# Tuning a nanobody against a bacilliredoxin

The starting design is a nanobody modelled against a BrxA/BrxB family bacilliredoxin from *Rhodohalobacter*. Every structure and binding effect described here is calculated, and none is measured.

Target sequence: MQFGFGVGPDTSWMREELTDLGVEELKTPEDVDRIMKEYNQGTMLMVINSVCGCAAGNARPAVGLSLEKAENKPNHMVTVFAGQDKEATARAREYFSEYPPSSPAFAFFVDGEIKAMIPRHRIEGRTKEEVAEDLLMVYNAFSGEDAE

Starting nanobody, numbered sequentially: QVQLQESGGGLVQAGGSLRLSCAASGNTDEIHSVGWYRQAPGKERELVASINVFYIMHYADSVKGRFTISRDNAKNTVYLQMNSLKPEDTAVYYCAATTNPNLVRLKLREEDMDYWGQGTQVTVSS

The binder sits mainly on its CDR2 loop. F54 forms a backbone-to-backbone hydrogen bond with the target's strand residue M117 and nestles among target I118, R122, D134, M137 and V138. Beside it, V53 meets target R122, Y55 meets target Y99, and I56 meets target A116 and F142. From CDR3, V104 rests on the target's helix residues M137 and A141.

Each mutant is made from the running best, initially this design.

## 1. H32V + K107N

H32, in CDR1, has no lasting target contact, and K107, in CDR3, only grazes target E148. Relative to the running best, predicted binding is essentially unchanged, and the starting design stays.

Neither new residue engages the target. Binder L106 gains contact with target D146 while V104 loses target A141, shifts that may offset each other.

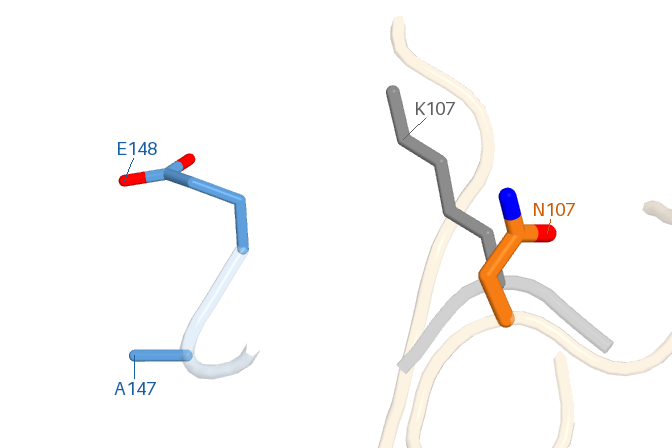
K107N near target A147 and E148, with the old side chain gray, the new one orange and target residues blue. Each close-up shows one of several predicted models, with close polar atoms joined by dashes; some don't hold up in repeat predictions, and the text doesn't count them.

## 2. V53S + I56P + V104T

The three original side chains touch target R122, A116/F142 and M137/A141, respectively. The computed outcome for target engagement is a large loss.

The mutant cannot be placed reliably. Serine and threonine make nonpolar contact points polar, and proline constrains the CDR2 backbone; any of these could be responsible.

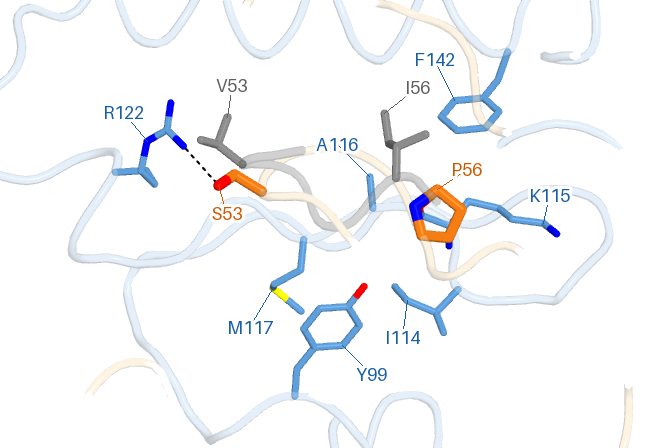
I56P and V53S near target A116, M117, R122 and F142.

## 3. F54R + I56V + V104I

F54 occupies the site around target I118 and V138, I56 touches target A116 and F142, and V104 lies on the target helix. Predicted binding is far worse than that of the running best.

No dependable binding arrangement emerges. Putting charged arginine into a largely nonpolar site is a plausible cause, though it is not tested alone.

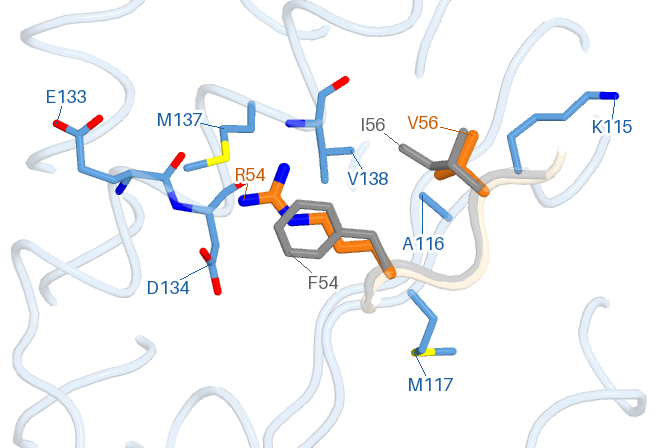
F54R and I56V, overlaid on the earlier pose, near target A116, M117, D134 and V138.

## 4. F54S + Y55F + K107H

Here F54 changes alongside Y55, which touches target Y99, and K107, which brushes target E148. Modelled binding deteriorates sharply.

The binder's position is again uncertain. Serine would leave most of the phenyl ring's space empty, and the lost tyrosine hydroxyl may also matter.

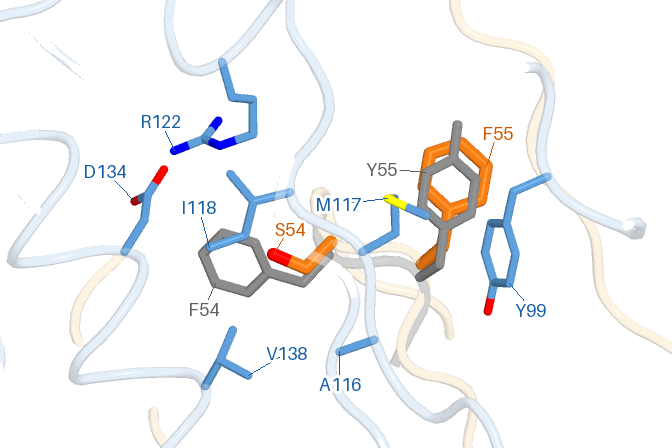
F54S and Y55F, overlaid on the earlier pose, near target Y99, M117, I118 and V138.

## 5. L106K + E111S

In CDR3, L106 skims target D146 and E111 makes no steady contact. The predicted outcome is an improvement, and this mutant becomes the running best.

K106 lies against target E148, while S111 remains unengaged. Binder Y55 gains target P100, and binder R105 gains a hydrogen bond to the backbone of target A141. Adding a positive charge and removing a negative one may suit the target's acidic tail, though the two contributions cannot be separated.

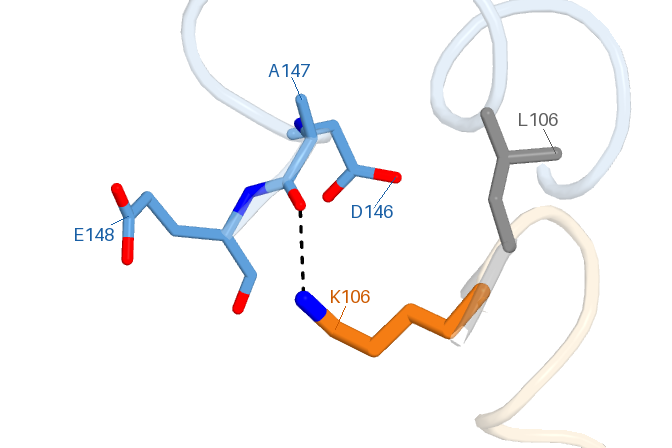
L106K near target D146, A147 and E148.

## 6. F54H + P101M + V104L

F54 spans the target's strand and helix, P101 in CDR3 grazes target M137, and V104 contacts target M137 and A141. Computed binding falls far below that of the running best.

H54 keeps the backbone bond and adds a hydrogen bond to target D134, but loses target R122. M101 and L104 only skim the helix, and binder R105 leaves target A141. The new polar bond apparently cannot repay the looser packing.

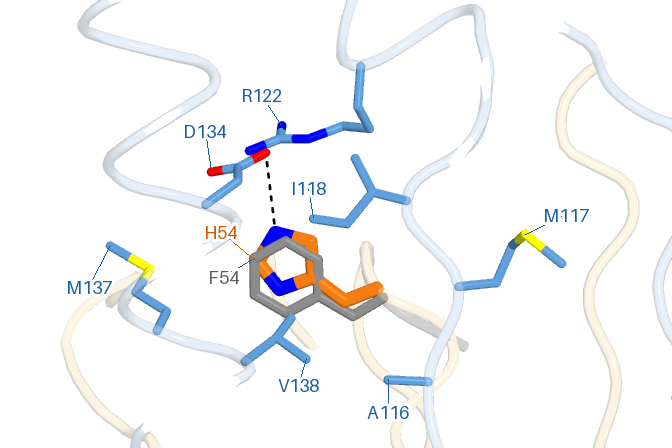
F54H near target M117, I118, R122 and D134.

## 7. Y55R + R105K

Y55 lies against target Y99, P100 and P119, while R105 bonds to the backbone of target A141 and touches F142. Predicted binding deteriorates greatly.

R55 makes a backbone hydrogen bond with target Y99 but loses both prolines. K105 still touches target A141, without the bond or the F142 contact. Prolines pack well against aromatic rings, and lysine lacks arginine's broad hydrogen-bonding head, so both changes probably cost something.

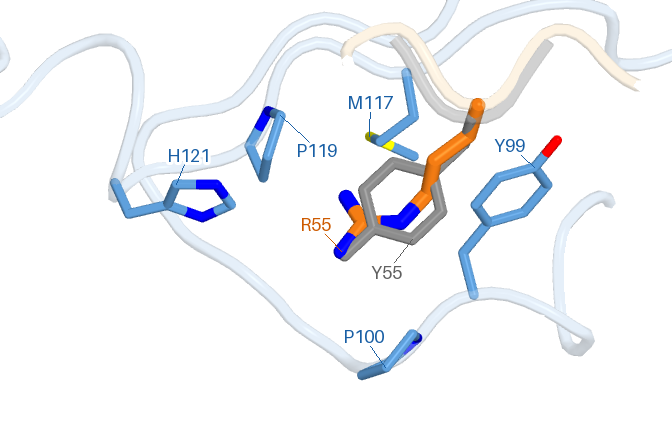
Y55R near target Y99, P100 and P119.

## 8. F54T + P101A + K106R

F54 reaches from target M117 to R122 and the helix, P101 brushes target M137, and K106 meets target E148. The modelled outcome is a loss.

T54 retains the backbone bond but misses target R122, and A101 makes no steady contact. R106 forms a salt bridge with target D146 and bonds to the A141 backbone, while binder R105 loses its own bond there. These additions may cushion the loss of the ring.

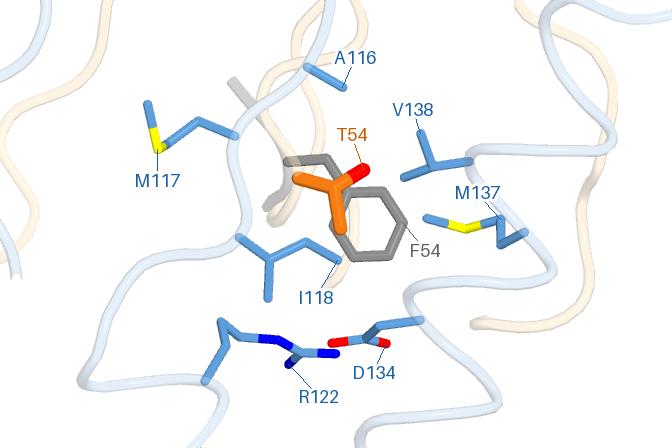
F54T near target M117, I118, R122 and V138.

## 9. I56S + R105W + K106R

I56 touches target A116 and F142, R105 holds target A141 and F142, and K106 meets target E148. Expected binding is worse than that of the running best.

S56 trades its packing for a hydrogen bond to the backbone of target K115. W105 covers target A116, V138, A141 and F142 but lacks arginine's bond, and R106 disengages. Binder F54 also loses target M137, suggesting that the extra bulk does not restore the fit.

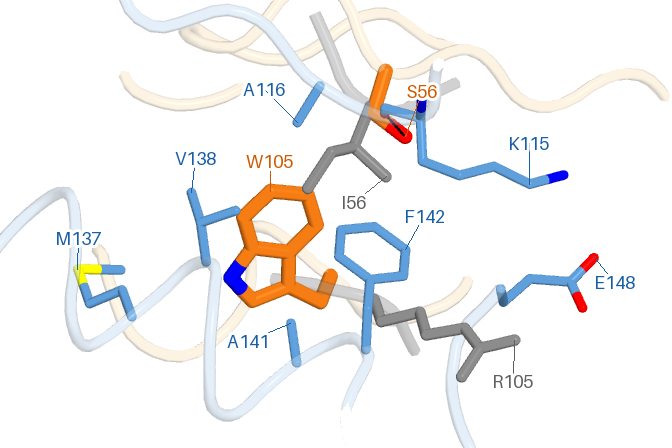
R105W and I56S near target K115, A116, A141 and F142.

## 10. V53I + R105S + K106G

V53 touches target R122, R105 grips target A141 and F142, and K106 reaches target E148. Predicted binding deteriorates.

I53 keeps its contact, but binder F54 loses target R122 and Y55 loses target P100. S105 retains only packing with target A141, and G106 merely grazes the tail. Removing two long, positive side chains probably weakens CDR3's hold.

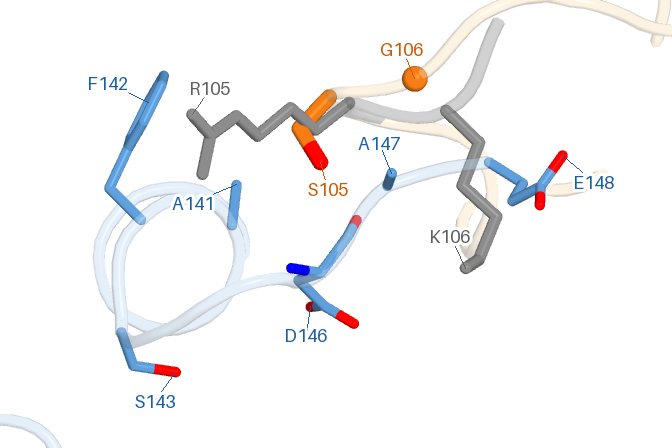
R105S and K106G near target A141, F142, D146 and E148.

## 11. F54M + I56V + M57G

F54 and I56 contact the target's strand and helix, whereas their neighbour M57 has no persistent contact. The computed outcome is a large loss.

The binder shifts. M54 loses target R122, V56 exchanges target A116 for M137, and binder R105 releases target A141. Methionine may fit less well than a flat ring, and glycine, still unengaged, may loosen the loop.

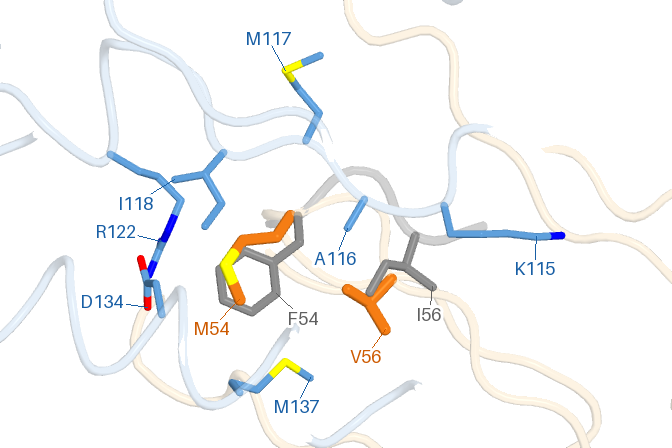
F54M and I56V near target A116, M117, R122 and M137.

## 12. H32F + H58N + V104I

Neither H32 nor CDR2's H58 steadily touches the target, and V104 rests on target M137 and A141. Predicted binding surpasses that of the running best, and all three changes are carried forward.

I104 keeps valine's partners, while F32 and N58 make no steady contact. The contacts do not explain the gain, although isoleucine's extra carbon may fill space better. Its success here also points suspicion toward the CDR2 changes in mutant 3.

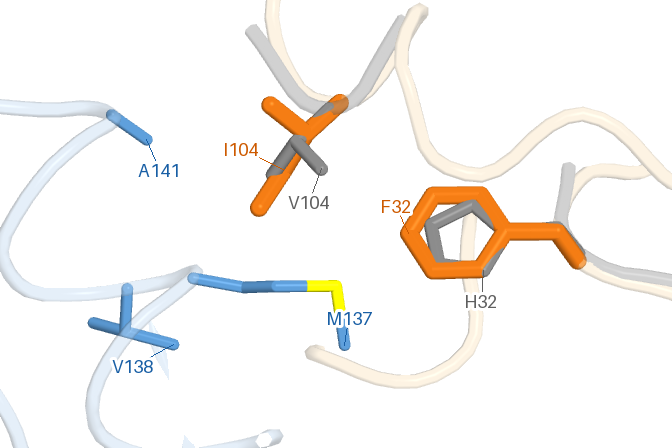
V104I and H32F, with target M137, V138 and A141.

## 13. I56F + I104L

I56 bridges target A116 and F142, and I104 bridges target M137 and A141. Modelled binding deteriorates.

F56 keeps only target F142, and L104 only target A141. Both remain hydrophobic, which suggests that side-chain shape matters at these sites.

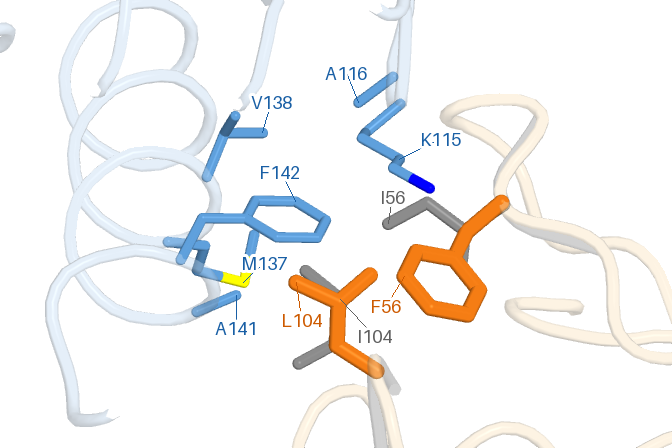
I56F and I104L near target A116, M137, A141 and F142.

## 14. F54M + Y55K

F54 sits between the target's strand and helix, and Y55 against target Y99, P100 and P119. The predicted outcome is a severe loss.

The mutant has no trustworthy placement. Replacing adjacent rings with flexible chains probably removes much of CDR2's shape complementarity.

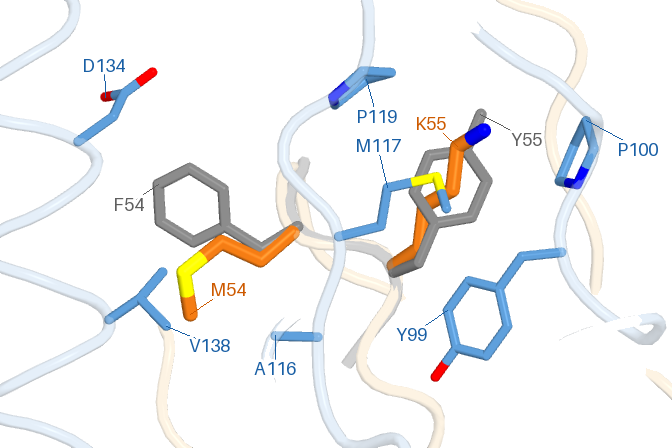
F54M and Y55K, overlaid on the earlier pose, near target Y99, P100, M117 and V138.

## 15. V53S + I56L + R105G

V53 meets target R122, I56 meets target A116 and F142, and R105 bonds to target A141. Computed binding is far worse than that of the running best.

Where this mutant sits is unresolved. Glycine removes arginine's bonding group while two CDR2 contacts also change, so both loops may suffer.

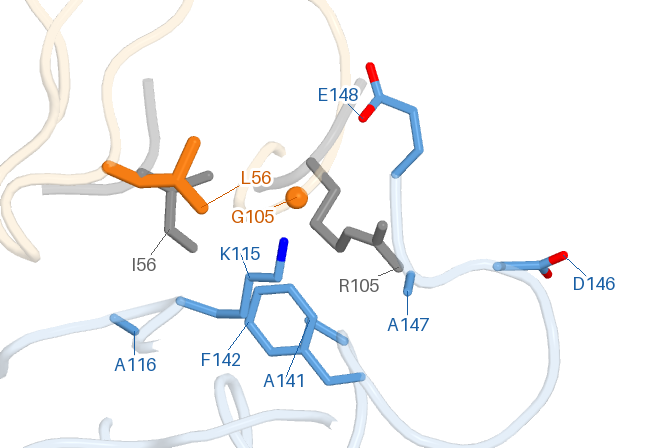
R105G and I56L near target A116, A141 and F142.

## 16. I56W + R105M

Both original residues touch target F142; I56 also meets A116, and R105 bonds to A141. Predicted binding deteriorates steeply.

W56 retains only target F142. M105 touches target A141 and F142 but cannot donate arginine's hydrogen bond, and binder I104 loses target M137. More nonpolar surface seems a poor substitute for the original fit.

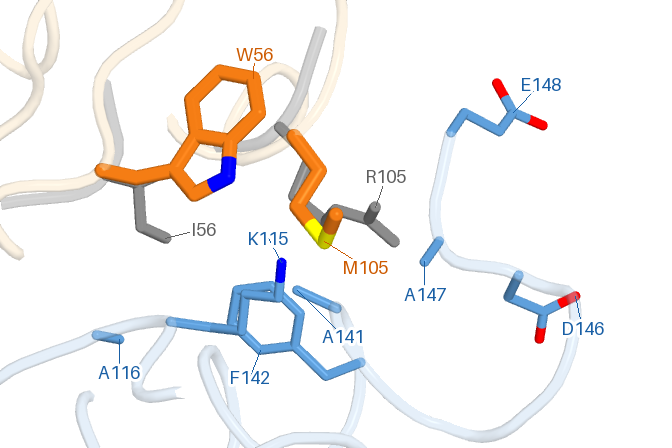
R105M and I56W near target A116, A141 and F142.

## 17. E30S + P101K + K107F

E30, in CDR1, and K107 lack steady contacts, and P101 just reaches target M137. The modelled outcome is an improvement, making this the running best.

K101 now rests against target M137, as does binder F32, while S30 and F107 remain unengaged. Fuller coverage of that methionine may explain the gain, but no change is isolated.

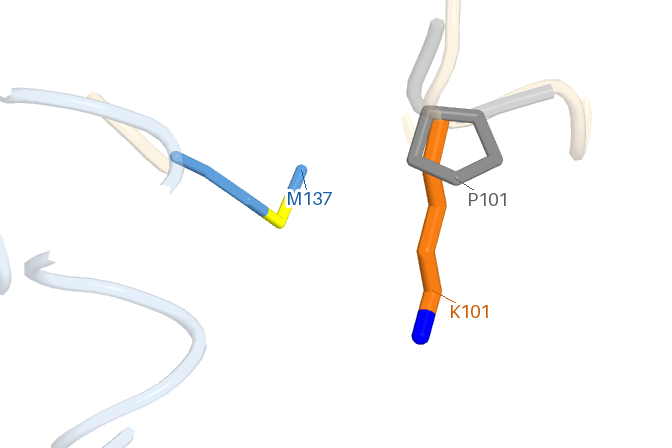
P101K beside target M137.

## 18. Y55F + K101A + I104Y

Y55 touches target Y99, P100 and P119, K101 touches target M137, and I104 touches target M137 and A141. Predicted binding is far below that of the running best.

F55 exchanges target P100 for M117, A101 only grazes target M137, and Y104 trades that methionine for target N140. Binder R105 loses its hydrogen bond and its contact with target F142. Uncovering M137 and disturbing CDR3 probably contribute.

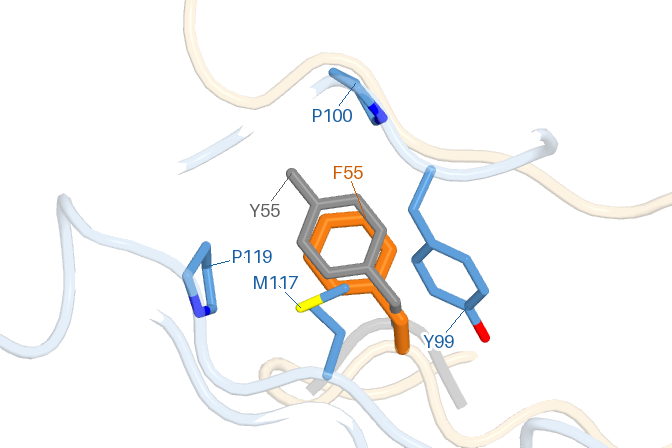
Y55F near target Y99, P100, M117 and P119.

## The resulting design

Mutant 17 is the overall best, with a confidently modelled interface and far better predicted binding than the start. It carries E30S + H32F + H58N + P101K + V104I + L106K + K107F + E111S.

Final sequence: QVQLQESGGGLVQAGGSLRLSCAASGNTDSIFSVGWYRQAPGKERELVASINVFYIMNYADSVKGRFTISRDNAKNTVYLQMNSLKPEDTAVYYCAATTNKNLIRKFLRESDMDYWGQGTQVTVSS

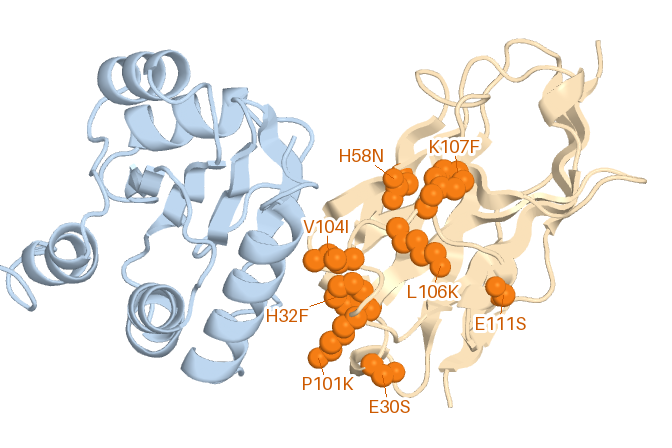
The final complex, with the target pale blue, the binder pale orange and side chains that differ from the start as orange spheres.

## What this target wants

The predictions favor an intact CDR2: V53 against target R122, F54 between strand and helix with its backbone bonded to target M117, Y55 against target Y99, P100 and P119, and I56 across target A116 and F142. Every mutant altering these positions fares worse, although each contains several changes.

In CDR3, they favor isoleucine at 104 and an arginine at 105 that bonds to the backbone of target A141. Binder F32 and K101 add coverage of target M137. Lysine at 106 accompanies a gain, though its contact with the acidic tail does not persist in the final model.

The predictions argue against removing the CDR2 rings, reshaping I56, replacing R105, or giving up close packing for one new polar bond. The gains come from adjusting the edges of the interface while preserving its centre.